The surface this antibody Fv covers on the cell division protein ZapA, from a Deltaproteobacteria bacterium, centres on one face of a helix. On one side lie a strand and a short turn, and on the other a loop leading into the next helix.

Target sequence: MATKKSVSVRILDQTFHMTTDASPERVDKIAEFLSKNLQQAIMKSKSGSPYQAAILAALNITEKYFDAIEKQGELKSRVTEKSKKILGLLESAGSPAKHP

Starting design: VH: EVQLQQSGPELVKPGASVKVSCKASGYTFTSFPMYWVKQSHGKSLEWIGYIFPLDGETSYNQKFKGKATLTVDKSSSTAFMHLNSLTSEDSAVYYCARLNFKYGNAFAYWGQGTSVTVSS VL: DIVLTQSPASLAVSLGQRATISCKASQSVSSDGNNLLNWYQQKPGQPPKLLIYAGSKPSSAIPARFSGSGSGTDFTLNIHPVQEEDAATYYCQQRLSVPVTFGGGTKLEIK

Co-folded model of the target and the binder:
Amino acid sequence: MATKKSVSVRILDQTFHMTTDASPERVDKIAEFLSKNLQQAIMKSKSGSPYQAAILAALNITEKYFDAIEKQGELKSRVTEKSKKILGLLESAGSPAKHP
Amino acid sequence: EVQLQQSGPELVKPGASVKVSCKASGYTFTSFPMYWVKQSHGKSLEWIGYIFPLDGETSYNQKFKGKATLTVDKSSSTAFMHLNSLTSEDSAVYYCARLNFKYGNAFAYWGQGTSVTVSS
Amino acid sequence: DIVLTQSPASLAVSLGQRATISCKASQSVSSDGNNLLNWYQQKPGQPPKLLIYAGSKPSSAIPARFSGSGSGTDFTLNIHPVQEEDAATYYCQQRLSVPVTFGGGTKLEIK
Repeated sequence: MATKKSVSVRILDQTFHMTTDASPERVDKIAEFLSKNLQQAIMKSKSGSPYQAAILAALNITEKYFDAIEKQGELKSRVTEKSKKILGLLESAGSPAKHP
Repeated sequence: EVQLQQSGPELVKPGASVKVSCKASGYTFTSFPMYWVKQSHGKSLEWIGYIFPLDGETSYNQKFKGKATLTVDKSSSTAFMHLNSLTSEDSAVYYCARLNFKYGNAFAYWGQGTSVTVSS
Repeated sequence: DIVLTQSPASLAVSLGQRATISCKASQSVSSDGNNLLNWYQQKPGQPPKLLIYAGSKPSSAIPARFSGSGSGTDFTLNIHPVQEEDAATYYCQQRLSVPVTFGGGTKLEIK
């Protein structure tokens, strides 16, 4: 059902053609986020190089990706710990119970 | 093509406020910060600040903090600069300008300018 | 703040000759061999137009007679051969440090 379509996406002043099954709204959101990261990187750059700015933006986005994975893992761990506490309370109440 | 169309000239009295607009076209408005620059008669250009339309992030030259407020309307692709408590020192031409990434973020695109005249 | 001092404040140059405009920064606007110094042309009643970025690189569609040079604190814009349409005020601008600052301008007249 989600057929991949050829779309044009504008990142800064350049147009790219890509195939995606993402919604137009999601494609636009990705393009806007990337464009802002590229602008921020070159605004802070001492070299003014578009290529070096692109590398820096990619590094920043990659760091955000790993941060998001780590936070997801932390959330899963906290849910697991709460689940173990609840099961322990139920077992203490005299019901021989399943183990986690 | 990139175009920045500014609002027309303003003649105002001291103590009043003015709101200058800059309508952008020919590019994705949310992808670039909008800069504002002041040019007083017989003087050079001064950077006022910028605003990122995507999330409203602003940065101001210390000299203009409290004088200028930058906002955007994403639905109309329009940036605004509000100047308060006007004095004769605020009489100037005000430009909106956009960076060009390919040119190391030099100011490659400019509005036509908005003349603000504060007269007693 | 980085102060940019342009000289001369004005000059008159004969058609076909060389115009030389200086921009001196109060501190270096170069980093690792990269010059964060731009040049603009402004004609009366018009916004500035980008001519040169990164000290010496021409923007799109700028005639070859415009050239920029320099590094560190000393930069030069040269116009050779000067033509009638070059009558304008020229500004340097740095973006190494916030706030972004501009030079005081140099008015070029022909004749």

All structures and effects described here come from computational prediction, not measurement. Binder residues carry H: for the heavy chain or L: for the light chain, and ZapA residues have no prefix. Numbering is sequential along each chain. Each trial mutates the incumbent, the best design so far, and is compared with it.

Trial 1 makes H:P33→Y in CDR-H1, where the proline rests against Q39 and M43. The mutation is expected to reduce affinity. Tyrosine touches the same pair, but H:F52 loses M43, H:F101 loses L38, and H:N105 loses its hydrogen bond to Q39. The large ring may displace its neighbours.

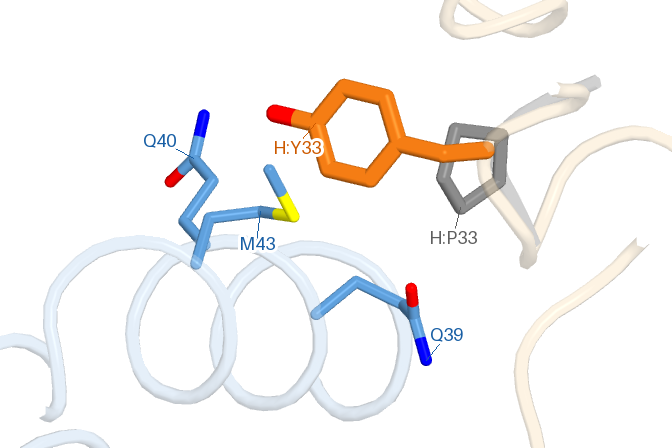
H:P33→Y beside Q39, Q40 and M43, with the old side chain gray, the new one orange and target residues blue. Throughout, dashed lines are the polar contacts of just the one model drawn; a bond that most other predictions lack is treated as absent in the text.

Trial 2 replaces the same proline with H:P33→L. This too is expected to reduce affinity. Leucine touches Q39 and adds a backbone hydrogen bond to it, but loses M43. Although other contacts form, H:F52 comes away from Q39 and M43. Both results suggest that compact proline helps the surrounding residues sit against the helix.

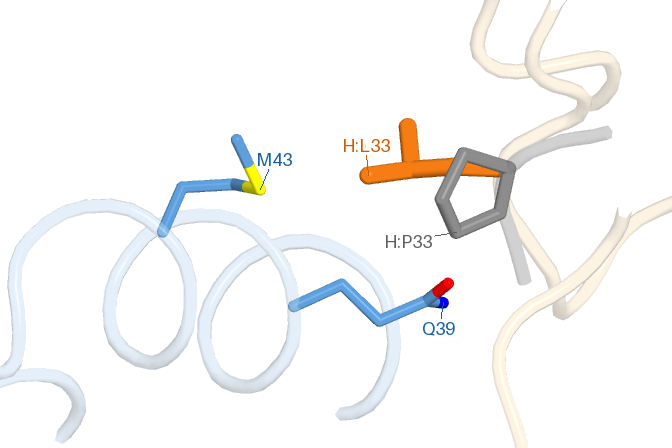
H:P33→L with Q39 and M43.

Trial 3 introduces H:T28→I, at a CDR-H1 threonine that only grazes R10. Predicted affinity is essentially unchanged, so threonine stays. Isoleucine lies more fully against R10, and H:K102 reaches Q14, but these peripheral contacts seem to add little.

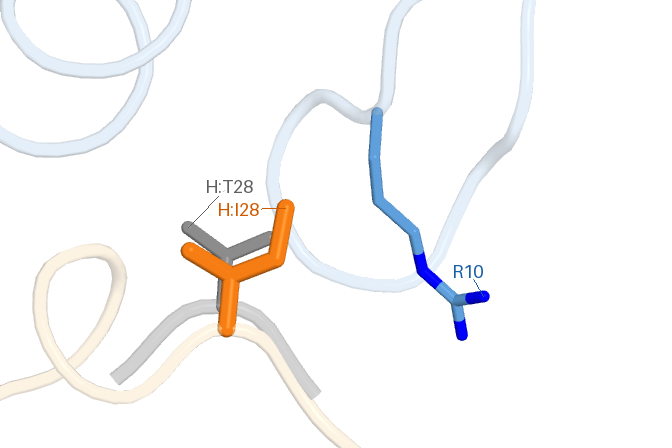
H:T28→I next to R10.

Trial 4 tests H:F52→L in CDR-H2, where the ring lies across K36, Q39, Q40 and M43. The change is expected to reduce affinity sharply. No reliable bound arrangement emerges, so the new contacts are unknown. A broad, flat ring plausibly covers this stretch of helix in a way leucine cannot.

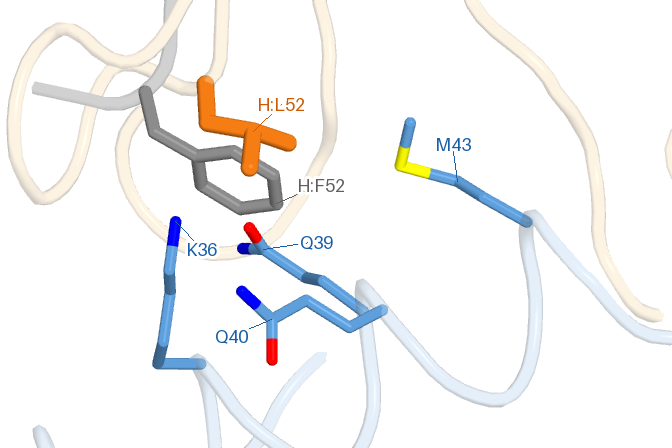
H:F52→L with K36, Q39, Q40 and M43.

Trial 5 makes H:F101→I in CDR-H3, whose phenylalanine sits among L12, L38, I42, P50 and A53. Expected affinity holds level, and the incumbent stands. Isoleucine keeps L12 and I42 and picks up Q39, while contacts shift elsewhere. This hydrophobic patch appears to accept either nonpolar shape.

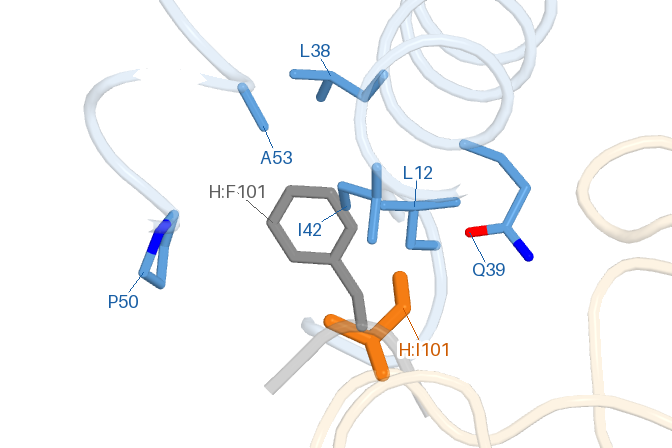
H:F101→I among L12, L38, Q39, I42, P50 and A53.

Trial 6 combines H:Y27→T, H:L54→P and L:R95→M. The CDR-H1 tyrosine brushes D13, the CDR-H2 leucine leans on E32 and K36, and the CDR-L3 arginine hydrogen-bonds to the backbone of I42, M43 and S45. Together they are expected to reduce affinity greatly, and the modelled complex is too uncertain to read. Methionine cannot replace arginine's hydrogen bonds, and proline may distort its loop, but no single mutation can be blamed.

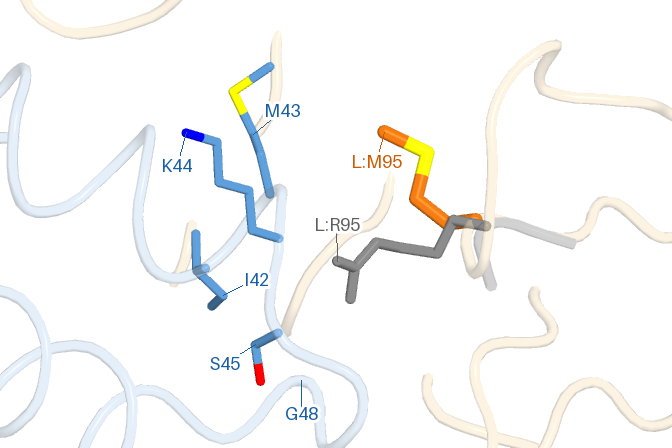
L:R95→M, overlaid on the earlier design's pose, near I42, M43, K44, S45 and G48.

Trial 7 tries H:L99→T, at a CDR-H3 leucine in faint contact with Q39 and M43. It is expected to enhance affinity, and the variant becomes the incumbent. Threonine only skims Q39, and H:N105 loses its hydrogen bond to that residue, so the contacts do not explain the gain.

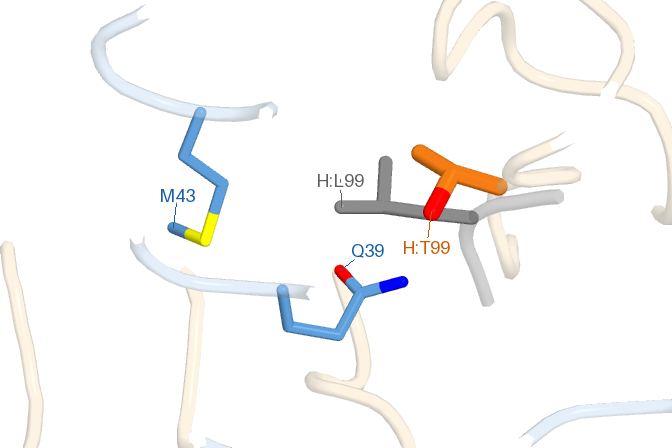
H:L99→T near Q39 and M43.

Trial 8 makes H:G104→Y, where a CDR-H3 glycine scarcely reaches I42 and G48. The added side chain is expected to enhance affinity and is carried forward. Tyrosine lies along G48, S49 and P50, and H:N105 regains its bond to Q39. Meanwhile L:L36 shifts from K46 to G48, and L:R95 loses its bond to M43. The likely benefit is fuller coverage of the target's loop.

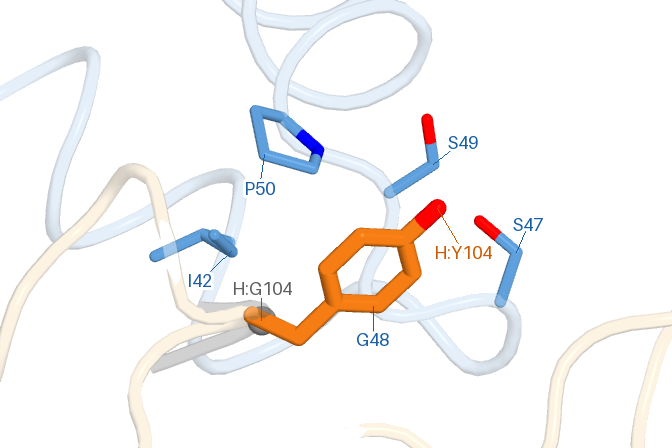
H:G104→Y with I42 and the stretch from S47 to P50.

Trial 9 brings together H:S31→H and H:F32→Y in CDR-H1 and L:L96→Y in CDR-L3. The serine lightly touches L12, S35 and Q39, the phenylalanine meets L12 and D13, and the leucine rests on K46. This set is expected to enhance affinity, and all three mutations join the incumbent.

H:H31 now nestles among L12, A31, E32 and S35, hydrogen-bonding to S35 and the L12 backbone. H:Y32 adds a hydrogen bond to D13, and L:Y96 makes a backbone hydrogen bond with K46. Histidine's bridge between turn and helix is an appealing explanation, though this trial cannot divide the credit.

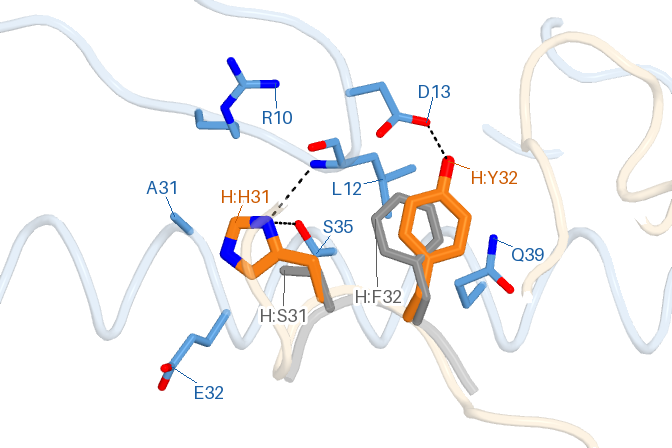
H:S31→H and H:F32→Y near L12, D13, A31, E32, S35 and Q39.

Trial 10 applies L:Y96→R to the tyrosine lying against K46. Little change in affinity is predicted, and tyrosine remains. Arginine still touches K46, but loses the backbone bond and puts two positive charges close together. New contacts from H:F52 and H:E57 to Q40 may offset that cost.

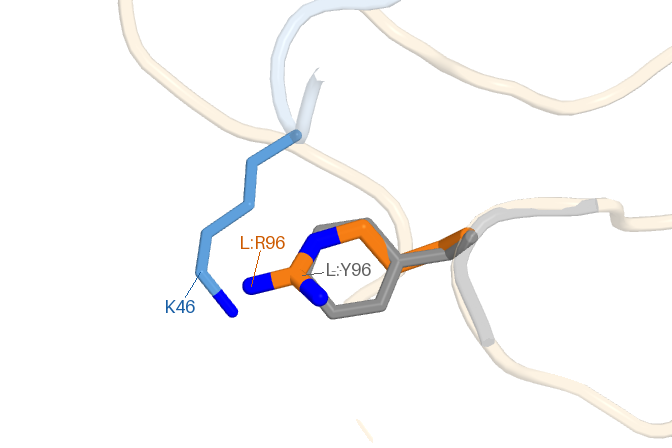
L:Y96→R beside K46.

Trial 11 makes H:R98→S in CDR-H3, where arginine forms a salt bridge with D13. The substitution is expected to reduce affinity by a wide margin. Serine finds no lasting contact with ZapA, and both H:T30 and H:D55 lose packing against the helix. Being short and neutral, serine probably leaves D13 without an important charge partner.

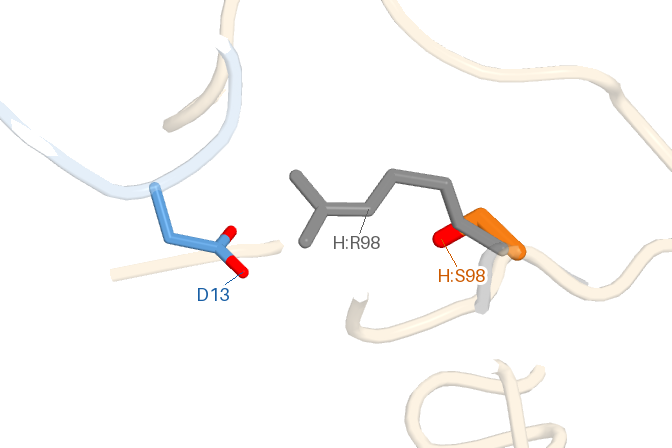
H:R98→S with D13.

Trial 12 tests H:Y35→F, at a CDR-H1 tyrosine just within reach of M43. Predicted affinity stays about the same, and the mutation is not kept. Phenylalanine sits more firmly against M43, and H:F52 gains Q40, suggesting that neither the hydroxyl nor the extra packing is decisive.

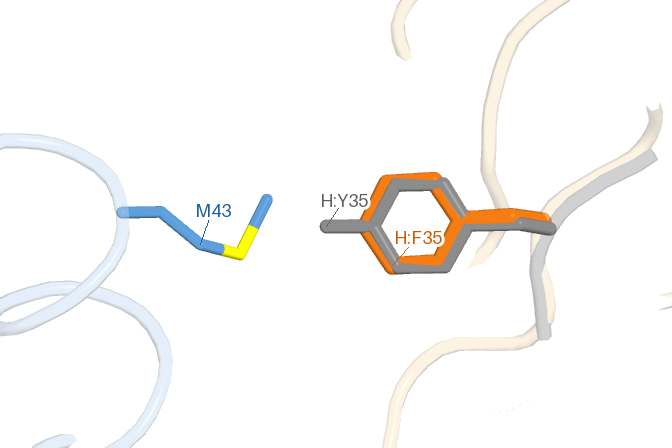
H:Y35→F next to M43.

Trial 13 is the reversion H:Y32→F, at a tyrosine that touches L12, D13 and Q39 and hydrogen-bonds to D13. No appreciable shift in affinity is expected, so tyrosine stays. Phenylalanine keeps L12 and D13 but gives up Q39 and the hydrogen bond. The gain in trial 9 therefore probably owes more to one or both of the other mutations.

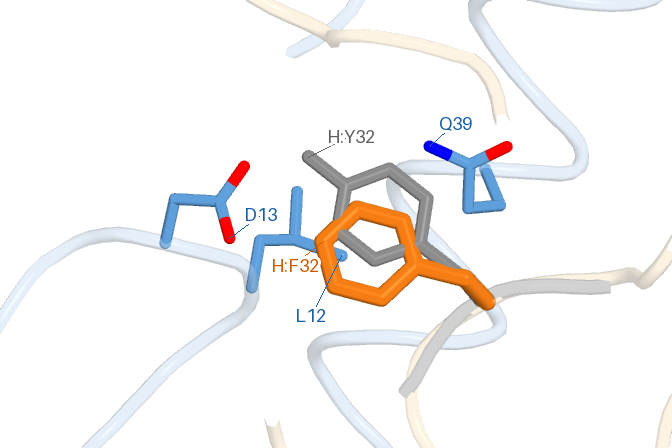
H:Y32→F with L12, D13 and Q39.

Trial 14 combines H:Y35→F, H:Y104→W and L:R95→V. Beforehand, H:Y35 grazes M43, H:Y104 covers G48 to P50, and L:R95 hydrogen-bonds to the I42 backbone. The combination is expected to reduce affinity and is dropped. Phenylalanine meets M43 and tryptophan covers the same loop residues, but valine has no stable contact, and H:N105 loses its bond to Q39. Since H:Y35→F was neutral alone, suspicion falls on losing the arginine, although tryptophan's bulk could also contribute.

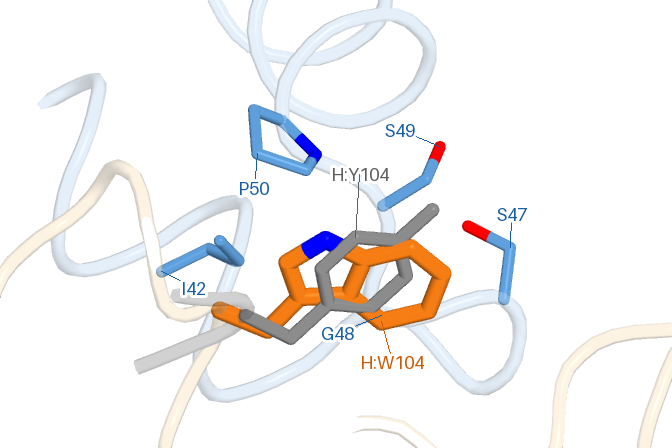
H:Y104→W with I42, S47, G48, S49 and P50.

Trial 15 makes H:Y104→R, replacing the ring that spans G48, S49 and P50. Modelled affinity is about equal, leaving the incumbent in place. Arginine touches G48 and hydrogen-bonds to the S47 backbone, apparently trading some packing for a polar hold on the same loop.

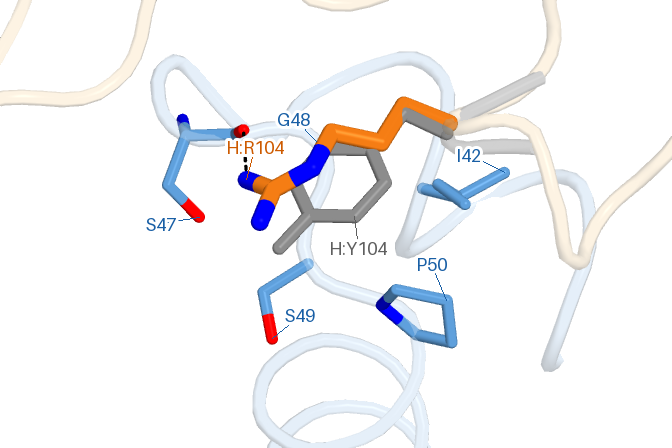
H:Y104→R near I42 and residues S47 to P50.

The best design overall is the one from trial 9, carrying H:S31→H, H:F32→Y, H:L99→T, H:G104→Y and L:L96→Y. Together these mutations are expected to enhance affinity greatly over the start, and the interface is predicted with confidence.

Final design: VH: EVQLQQSGPELVKPGASVKVSCKASGYTFTHYPMYWVKQSHGKSLEWIGYIFPLDGETSYNQKFKGKATLTVDKSSSTAFMHLNSLTSEDSAVYYCARTNFKYYNAFAYWGQGTSVTVSS VL: DIVLTQSPASLAVSLGQRATISCKASQSVSSDGNNLLNWYQQKPGQPPKLLIYAGSKPSSAIPARFSGSGSGTDFTLNIHPVQEEDAATYYCQQRYSVPVTFGGGTKLEIK

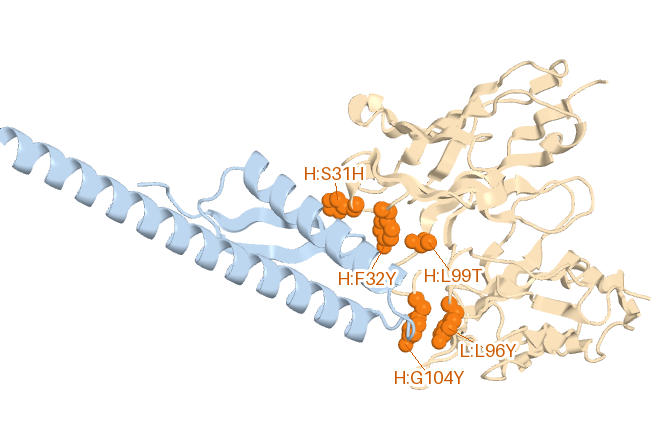
The whole final complex, with ZapA pale blue, the binder pale orange and side chains that differ from the start as orange spheres.

Against ZapA, the predictions favor a binder that holds the helix and both its flanks. The clearest anchors are an aromatic ring at H:52, across K36, Q39 and M43, and a positive arginine at H:98, paired with D13. They also favor compact proline at H:33, threonine over leucine at H:99, and a side chain at H:104 long enough to reach the loop around G48, such as tyrosine or arginine. Phenylalanine and isoleucine both suit the hydrophobic patch under H:101.

Histidine at H:31 and arginine at L:95 look useful for hydrogen bonding to the target's backbone, though both were changed only in combinations. The acidic H:D55 and H:E57 pair with K36 but were never varied, while H:28, H:32, H:35 and L:96 tolerate the alternatives tried alone. The predictions argue against larger residues at H:33, replacing the H:52 ring with leucine, and removing the charge partner of D13.